Mutating a nanobody against an Aphanomyces astaci S33 domain protein

Target sequence: MAAFHQLPFTKFARSTGQHIAYSKLDPSVASTSASRTFVCVADLGEIRYTYRFLAPLLAQAGHTAYMVDLRGMGDSSSRYSSYSVESCTEDIDALVESIASPVA

Starting nanobody (VHH) sequence: QVQLQESGGGLVQAGGSLRLSCTTSGLTSSIFMMSWFRQAPGEEREFVGAILVASGYTDYADSVKGRFTISRDNAKNTFYLQMNSLKTEDTAVYYCAAILSSRSRIVILRFYWGQGTQVTVSS

Predicted complex (target, then binder):
Amino acid sequence: MAAFHQLPFTKFARSTGQHIAYSKLDPSVASTSASRTFVCVADLGEIRYTYRFLAPLLAQAGHTAYMVDLRGMGDSSSRYSSYSVESCTEDIDALVESIASPVA
Amino acid sequence: QVQLQESGGGLVQAGGSLRLSCTTSGLTSSIFMMSWFRQAPGEEREFVGAILVASGYTDYADSVKGRFTISRDNAKNTFYLQMNSLKTEDTAVYYCAAILSSRSRIVILRFYWGQGTQVTVSS
Repeated sequence: MAAFHQLPFTKFARSTGQHIAYSKLDPSVASTSASRTFVCVADLGEIRYTYRFLAPLLAQAGHTAYMVDLRGMGDSSSRYSSYSVESCTEDIDALVESIASPVA
Repeated sequence: QVQLQESGGGLVQAGGSLRLSCTTSGLTSSIFMMSWFRQAPGEEREFVGAILVASGYTDYADSVKGRFTISRDNAKNTFYLQMNSLKTEDTAVYYCAAILSSRSRIVILRFYWGQGTQVTVSS
């Protein structure tokens, strides 16, 4: 049985000492005007590794893919004061805003 | 409302073939990607394969490569999973799952799931 390797991740800071983990996969072919950025959020009870097959397919089609762990899951921080749908939505909204307005 | 329904499951002997269908209705936009997953009792849901509709690109789990093929009926919103050289370990409930197109440059990816169809591969 082959061992699963951990997927490298980036910490997206949300509060003091707390983060949301994501893995970014860049396009494997040249991007076009039709290229999109996909934010692939693992469902409750899952981790971003669930996208290990789908994200490369997006990259082969010229898209960028972010594979994201919700708070309390995978490599994301687990010491938040809230785990409500609203709080998880705020995390994803903040990440999307960061992607839309990158720092060079 | 977006609905996906699988059909074509059943009992088949090892080495046999089976073709599953995924029929879609209520789409709010075109399908960007159609995927197939399977889940055996007591196991986690497993990726089987996917097609990016616009490009025709496909990818499959190693366990099914060369045996399973995803295709589409362009005249209808129906996708197929052709399963050849079936093995007992292919026994599972099979689900189709769709991602719809968006015009946003940044898209939060969301699957719409079917109800599942049982495939049983005997000895």

The target is a serine aminopeptidase S33 domain-containing protein from Aphanomyces astaci, and the sequence may represent one domain of it. The site is a strand, R36 to V41, and two helical surfaces, one bearing F53, L54, L57 and L58, the other I92, V96, I99 and A100. The nanobody's CDR3 runs along the strand, pairing backbone with backbone, while CDR1, CDR2 and framework residue F47 lie around the first of these surfaces. Both chains are numbered sequentially, with no antibody numbering scheme.

All structures and outcomes here are computed, and none has been measured. Each candidate carries mutations in the nanobody and is compared with the reference, the best design so far, which is initially the starting sequence.

The first candidate combines V107W and I108F in CDR3, and it ranks far lower. In the reference, V107 hydrogen bonds through its backbone to target T37 and V39 and rests on F38, while I108 lies against target I92 and V96. The candidate has no reliable pose. Aromatic rings may crowd the paired strands, though either mutation could be responsible.

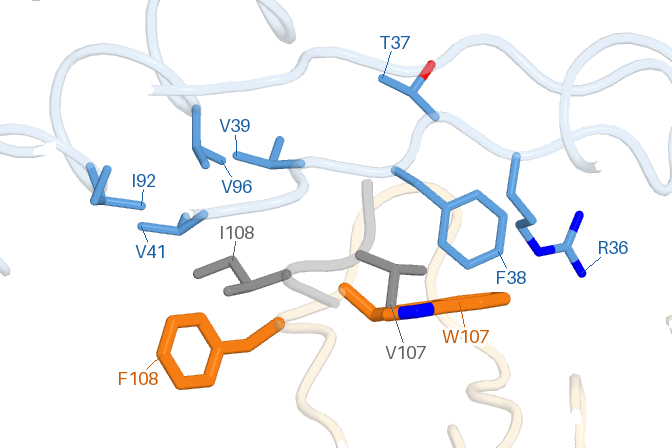
V107W and I108F, laid onto the earlier pose near target F38, I92 and V96, with old side chains gray, new ones orange and target residues blue. These views use one predicted model apiece and draw its polar contacts as dashes; the discussion ignores those that don't recur across predictions.

I108T, on its own, is predicted to be deleterious. Isoleucine sits snugly against target I92 and V96, whereas the smaller, polar threonine only grazes them and nearby V39 and V41. Nanobody L109 gains backbone hydrogen bonds to target V41 and Y51, but these apparently cannot make up for the lost hydrophobic packing.

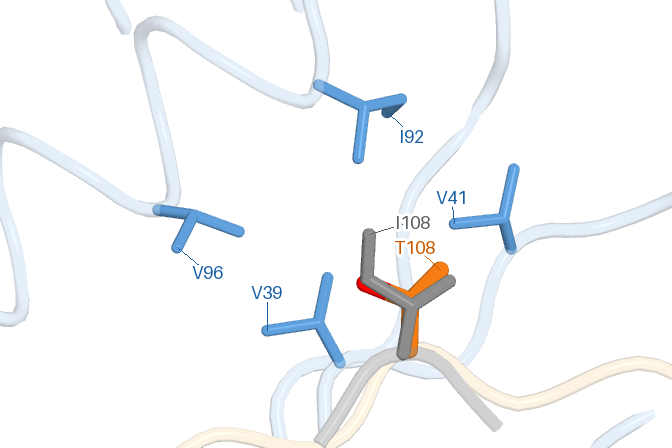
I108T beside target V39, V41, I92 and V96.

With F32Y in CDR1 and R105N in CDR3, predicted binding is much weaker. F32 nestles among target F38, L58 and H63, and R105 pairs its backbone with target T37. No convincing placement emerges for the candidate, so the effect of the added hydroxyl cannot be separated from that of losing arginine.

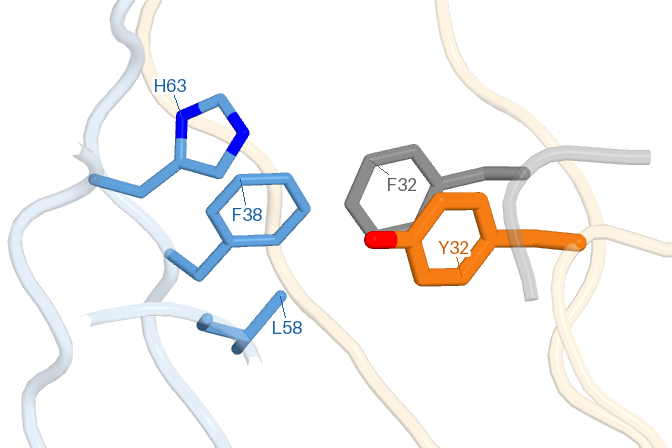
F32Y among target F38, L58 and H63.

D59E in CDR2 together with R105G is computed to be strongly unfavorable. D59 touches target L57 in the reference, but the candidate's pose is too uncertain to read. Glycine could still make the backbone bond from position 105 to target T37, although its flexibility may leave the loop less ready to pair.

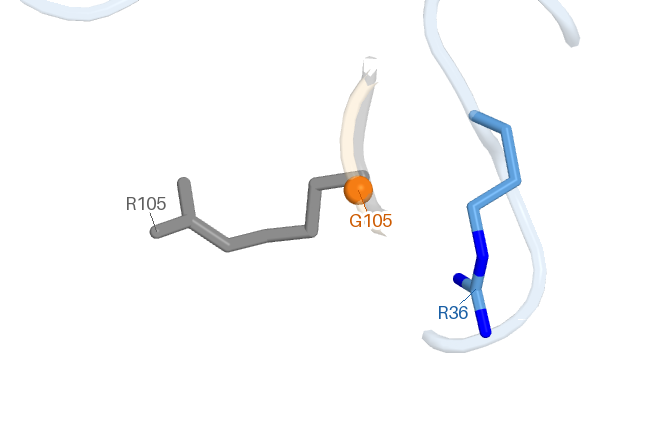
R105G next to target R36.

R105E and I106N alter adjacent CDR3 residues, and the candidate ranks far lower, without a dependable pose. Beside the backbone pairing of R105, I106 fills a hydrophobic patch formed by target V96, I99 and A100. Asparagine would find few polar partners there, though the charge reversal at 105 may also contribute.

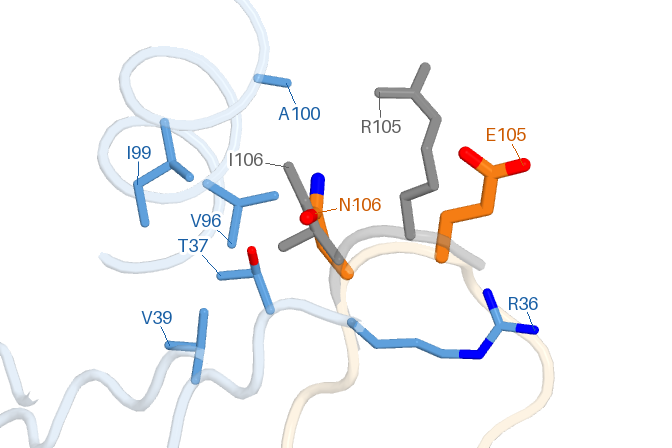
I106N and R105E near target R36, T37, V96, I99 and A100.

Pairing A50V in CDR2 with I108W is predicted to be highly deleterious. A50 only brushes target L57, and I108 is already seated on target I92 and V96. Both mutations add bulk where room may be limited, but the model cannot place this candidate with confidence.

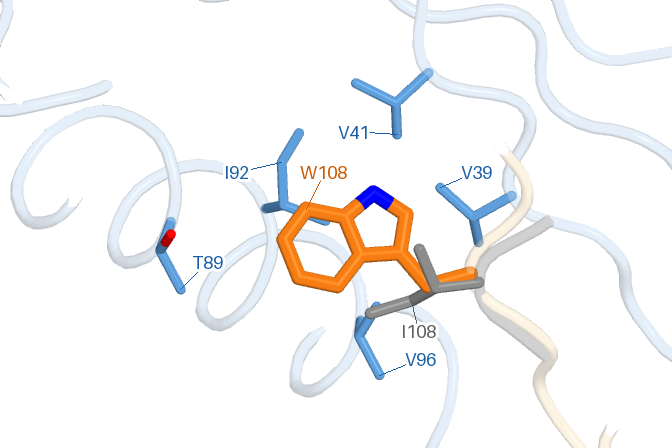
I108W facing target V41, T89, I92 and V96.

For Y57K in CDR2 with I106Q, predicted binding is far weaker, and the pose is unresolved. The ring that leans on target Q60 is gone, and an amide replaces the hydrocarbon against target V96, I99 and A100. A polar group plausibly suits that patch poorly, but neither mutation is tested alone.

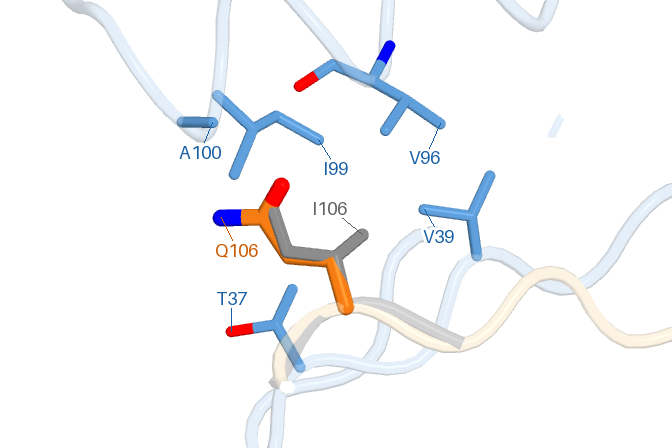
I106Q near target V96, I99 and A100.

F32W with T58F in CDR2 is computed to be unfavorable. Tryptophan keeps the contacts with target F38 and L58 but loses H63, while nanobody position 58 has no consistent target contact before or after. Nanobody S104 also loses its hydrogen bond to target R36, and Y57 leaves target Q60. The larger ring may be nudging the loops out of place.

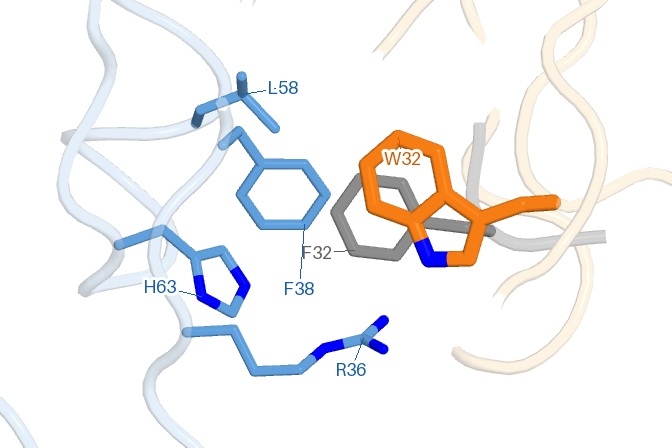
F32W with target R36, F38, L58 and H63.

The candidate carrying S102V and V107N in CDR3 ranks lower and has no trustworthy pose. S102 only skims target R36, whereas V107 is central to the pairing and covers target F38. Valine favors an extended strand far more than asparagine does, which makes V107N the likelier cause, though this remains an inference.

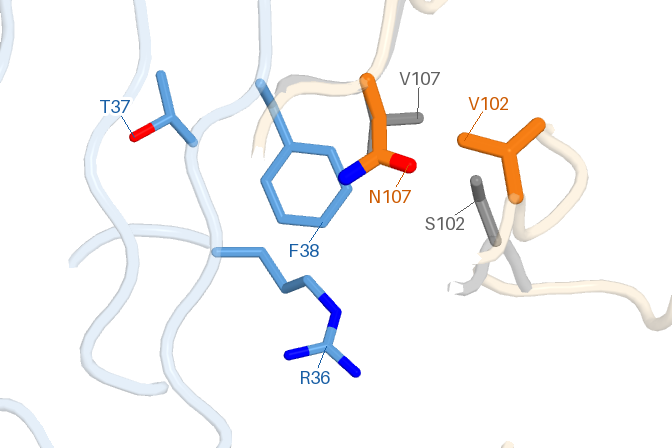
V107N and S102V near target R36, T37 and F38.

F32V, made alone, is predicted to be beneficial and becomes the reference. Valine only lightly touches target F38, L58 and H63, where phenylalanine packed firmly. Meanwhile nanobody I99 reaches target F38 and L54, and nanobody L52 reaches target Q60, although F47 loses target L54. Removing the ring may let neighboring residues settle closer.

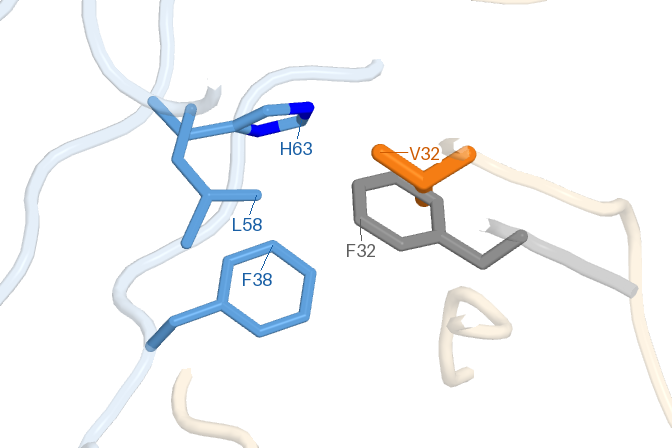
F32V beside target F38, L58 and H63.

S101F with I106A, both in CDR3, is computed to be very unfavorable, and no clear pose is found. S101 makes just a glancing contact with target R36, while I106 covers target V96, I99 and A100. Alanine is nonpolar but probably too short to fill that patch, and the new ring at 101 could be a separate problem.

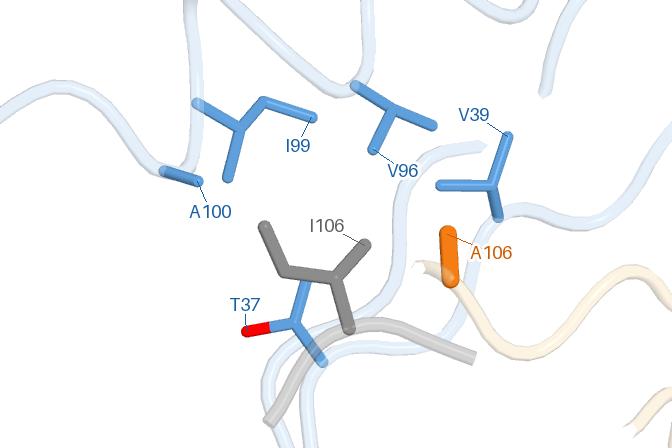
I106A near target V96, I99 and A100.

S102N and R105K together rank far lower. In the reference, S102 makes a backbone hydrogen bond to target R36 and R105 pairs with target T37, but the candidate has no credible pose. Lysine preserves the positive charge, so charge alone does not protect this pair of mutations. The contacts do not reveal what goes missing.

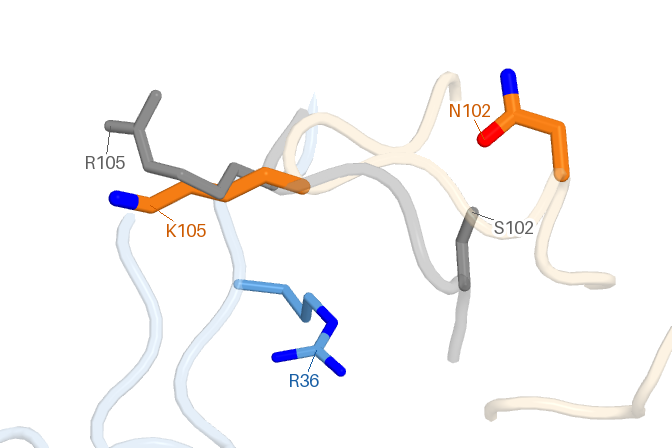
R105K and S102N around target R36.

With M33F alone in CDR1, predicted binding is much weaker. Phenylalanine touches the same target leucines as methionine: L54, L57 and L58. Around it the contacts shift, with nanobody L52 moving from target Q60 and A61 to L58, and nanobody I99 leaving target F38. These changes do not readily explain so large a drop.

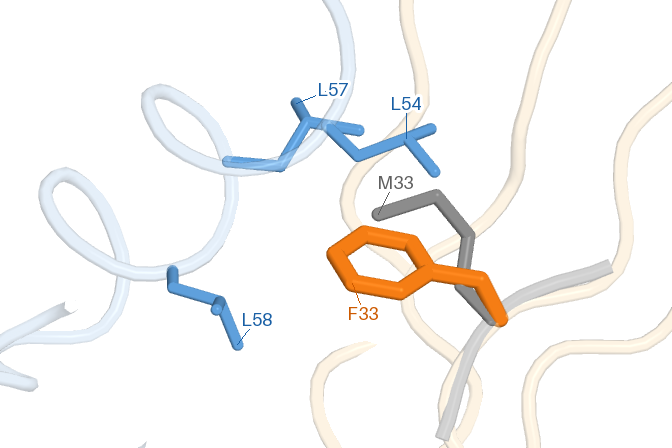
M33F against target L54, L57 and L58, with the old binder laid onto the new pose.

S55E in CDR2 with L109A in CDR3 is computed to be favorable, and both enter the reference. Serine had no steady contact, whereas glutamate reaches target A61. Alanine gives up leucine's packing on target F38, Y51 and L54, but keeps C40 and the backbone bond to V39, and adds one to V41. A small side chain may let the strands pair further, although the credit cannot be divided between the mutations.

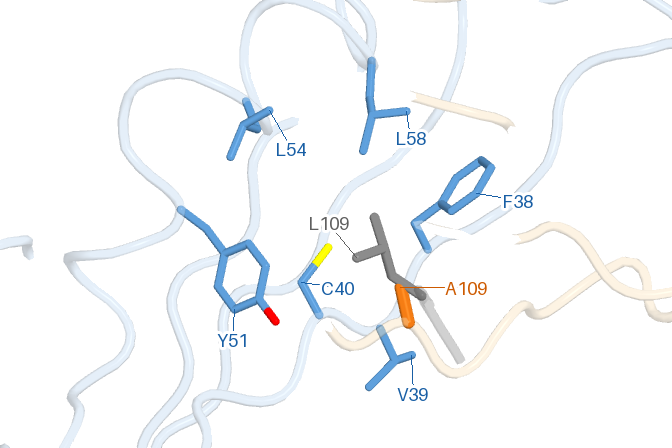
L109A among target F38, V39, C40, Y51 and L54.

The single mutation A50I ranks far lower. Isoleucine presses on target L54 and L57, which alanine scarcely touched, but nanobody M33 loses target L57 and F111 loses target L54. The extra bulk seems to displace neighbors that were already packed there, a reading that also fits the earlier candidate with A50V.

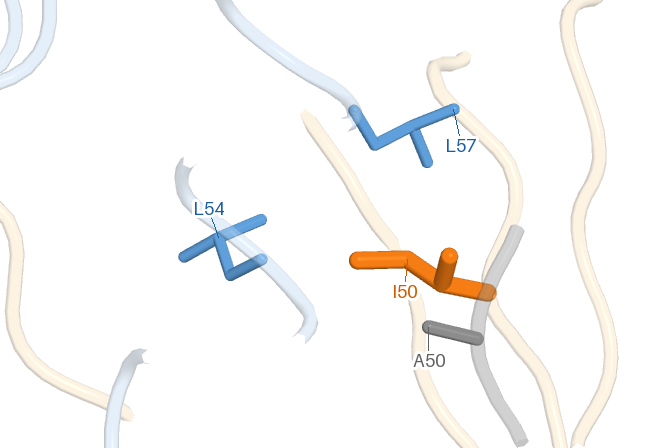
A50I against target L54 and L57.

M33I with A109M is predicted to be neutral, and the reference stays. Isoleucine retains target L57 and L58 but not L54. Methionine at 109 adds packing on target F38 and Y51 while losing the backbone bond to V41, and a salt bridge between nanobody R110 and target D43 disappears. The gains and losses may roughly cancel.

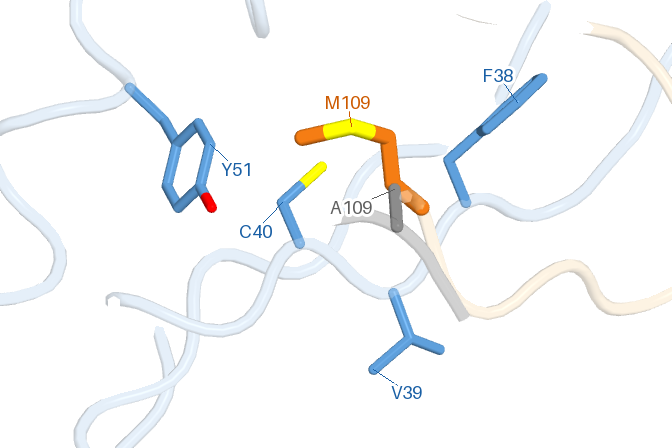
A109M beside target F38, V39, C40 and Y51.

Combining M33F and M34I in CDR1 makes predicted binding stronger, and both are carried forward. F33 covers target L54, L57 and L58, as methionine did, and position 34 has no steady target contact either way. Nanobody A50 now packs against target L54, and a hydrogen bond from W113 to target D43 appears as the R110 salt bridge is lost. Since M33F alone ranked far lower, context seems to matter: I34 may support the ring from within the nanobody, or the intervening S55E and L109A may accommodate it.

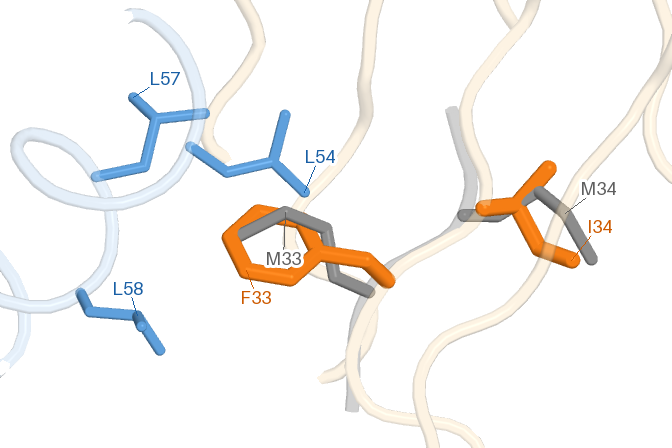
M33F and M34I by target L54, L57 and L58.

V32Y with S104T in CDR3 is predicted to be deleterious. Tyrosine extends beyond target F38 to L58 and H63, hydrogen bonding to the histidine, and threonine keeps the backbone bond to target R36. However, nanobody F33 loses target L58, and F47 and A50 lose target L54. A ring at 32 again appears to gain contacts at its neighbors' expense, though S104T may play a part.

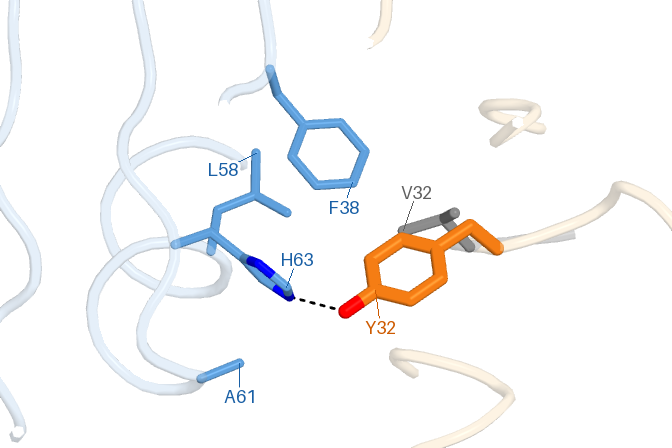
V32Y among target F38, L58, A61 and H63.

The best design overall carries F32V, M33F, M34I, S55E and L109A. It ranks far higher than the start, and its interface is predicted with confidence.

Final sequence: QVQLQESGGGLVQAGGSLRLSCTTSGLTSSIVFISWFRQAPGEEREFVGAILVAEGYTDYADSVKGRFTISRDNAKNTFYLQMNSLKTEDTAVYYCAAILSSRSRIVIARFYWGQGTQVTVSS

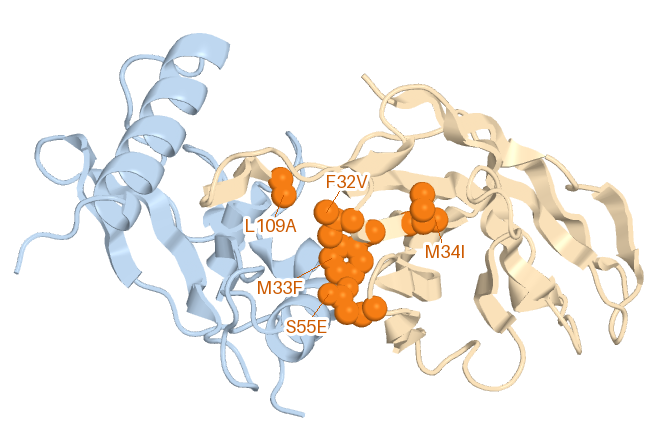
The final complex, with the target pale blue, the nanobody pale orange and side chains that differ from the start as orange spheres.

The predictions favor a binder whose CDR3 extends the target's sheet, with the backbones of R105, V107 and A109 bonded to target T37, V39 and V41, and with S102 and S104 bonded to target R36. They favor branched hydrophobic side chains along this stretch: I106 on target V96, I99 and A100, V107 on target F38, and I108 on target I92 and V96. Polar, shorter or aromatic replacements here are best avoided, as is replacing R105, since every candidate with such a change ranks lower. Only I108T was tested alone, however. Position 109 does well with alanine and seems to tolerate a longer nonpolar side chain.

On the leucine-rich helix, the predictions favor hydrophobic cover without crowding. Nanobody F33, F47, L52 and F111 spread over target F53, L54, L57 and L58, with Y57 and E55 at the rim by target Q60 and A61. Position 32 prefers valine to an aromatic ring, position 50 prefers alanine to anything larger that was tried, and F33 is favored only in the company of I34, E55 and A109. Added bulk that wins contacts for one residue while pushing its neighbors off these leucines is the change to avoid.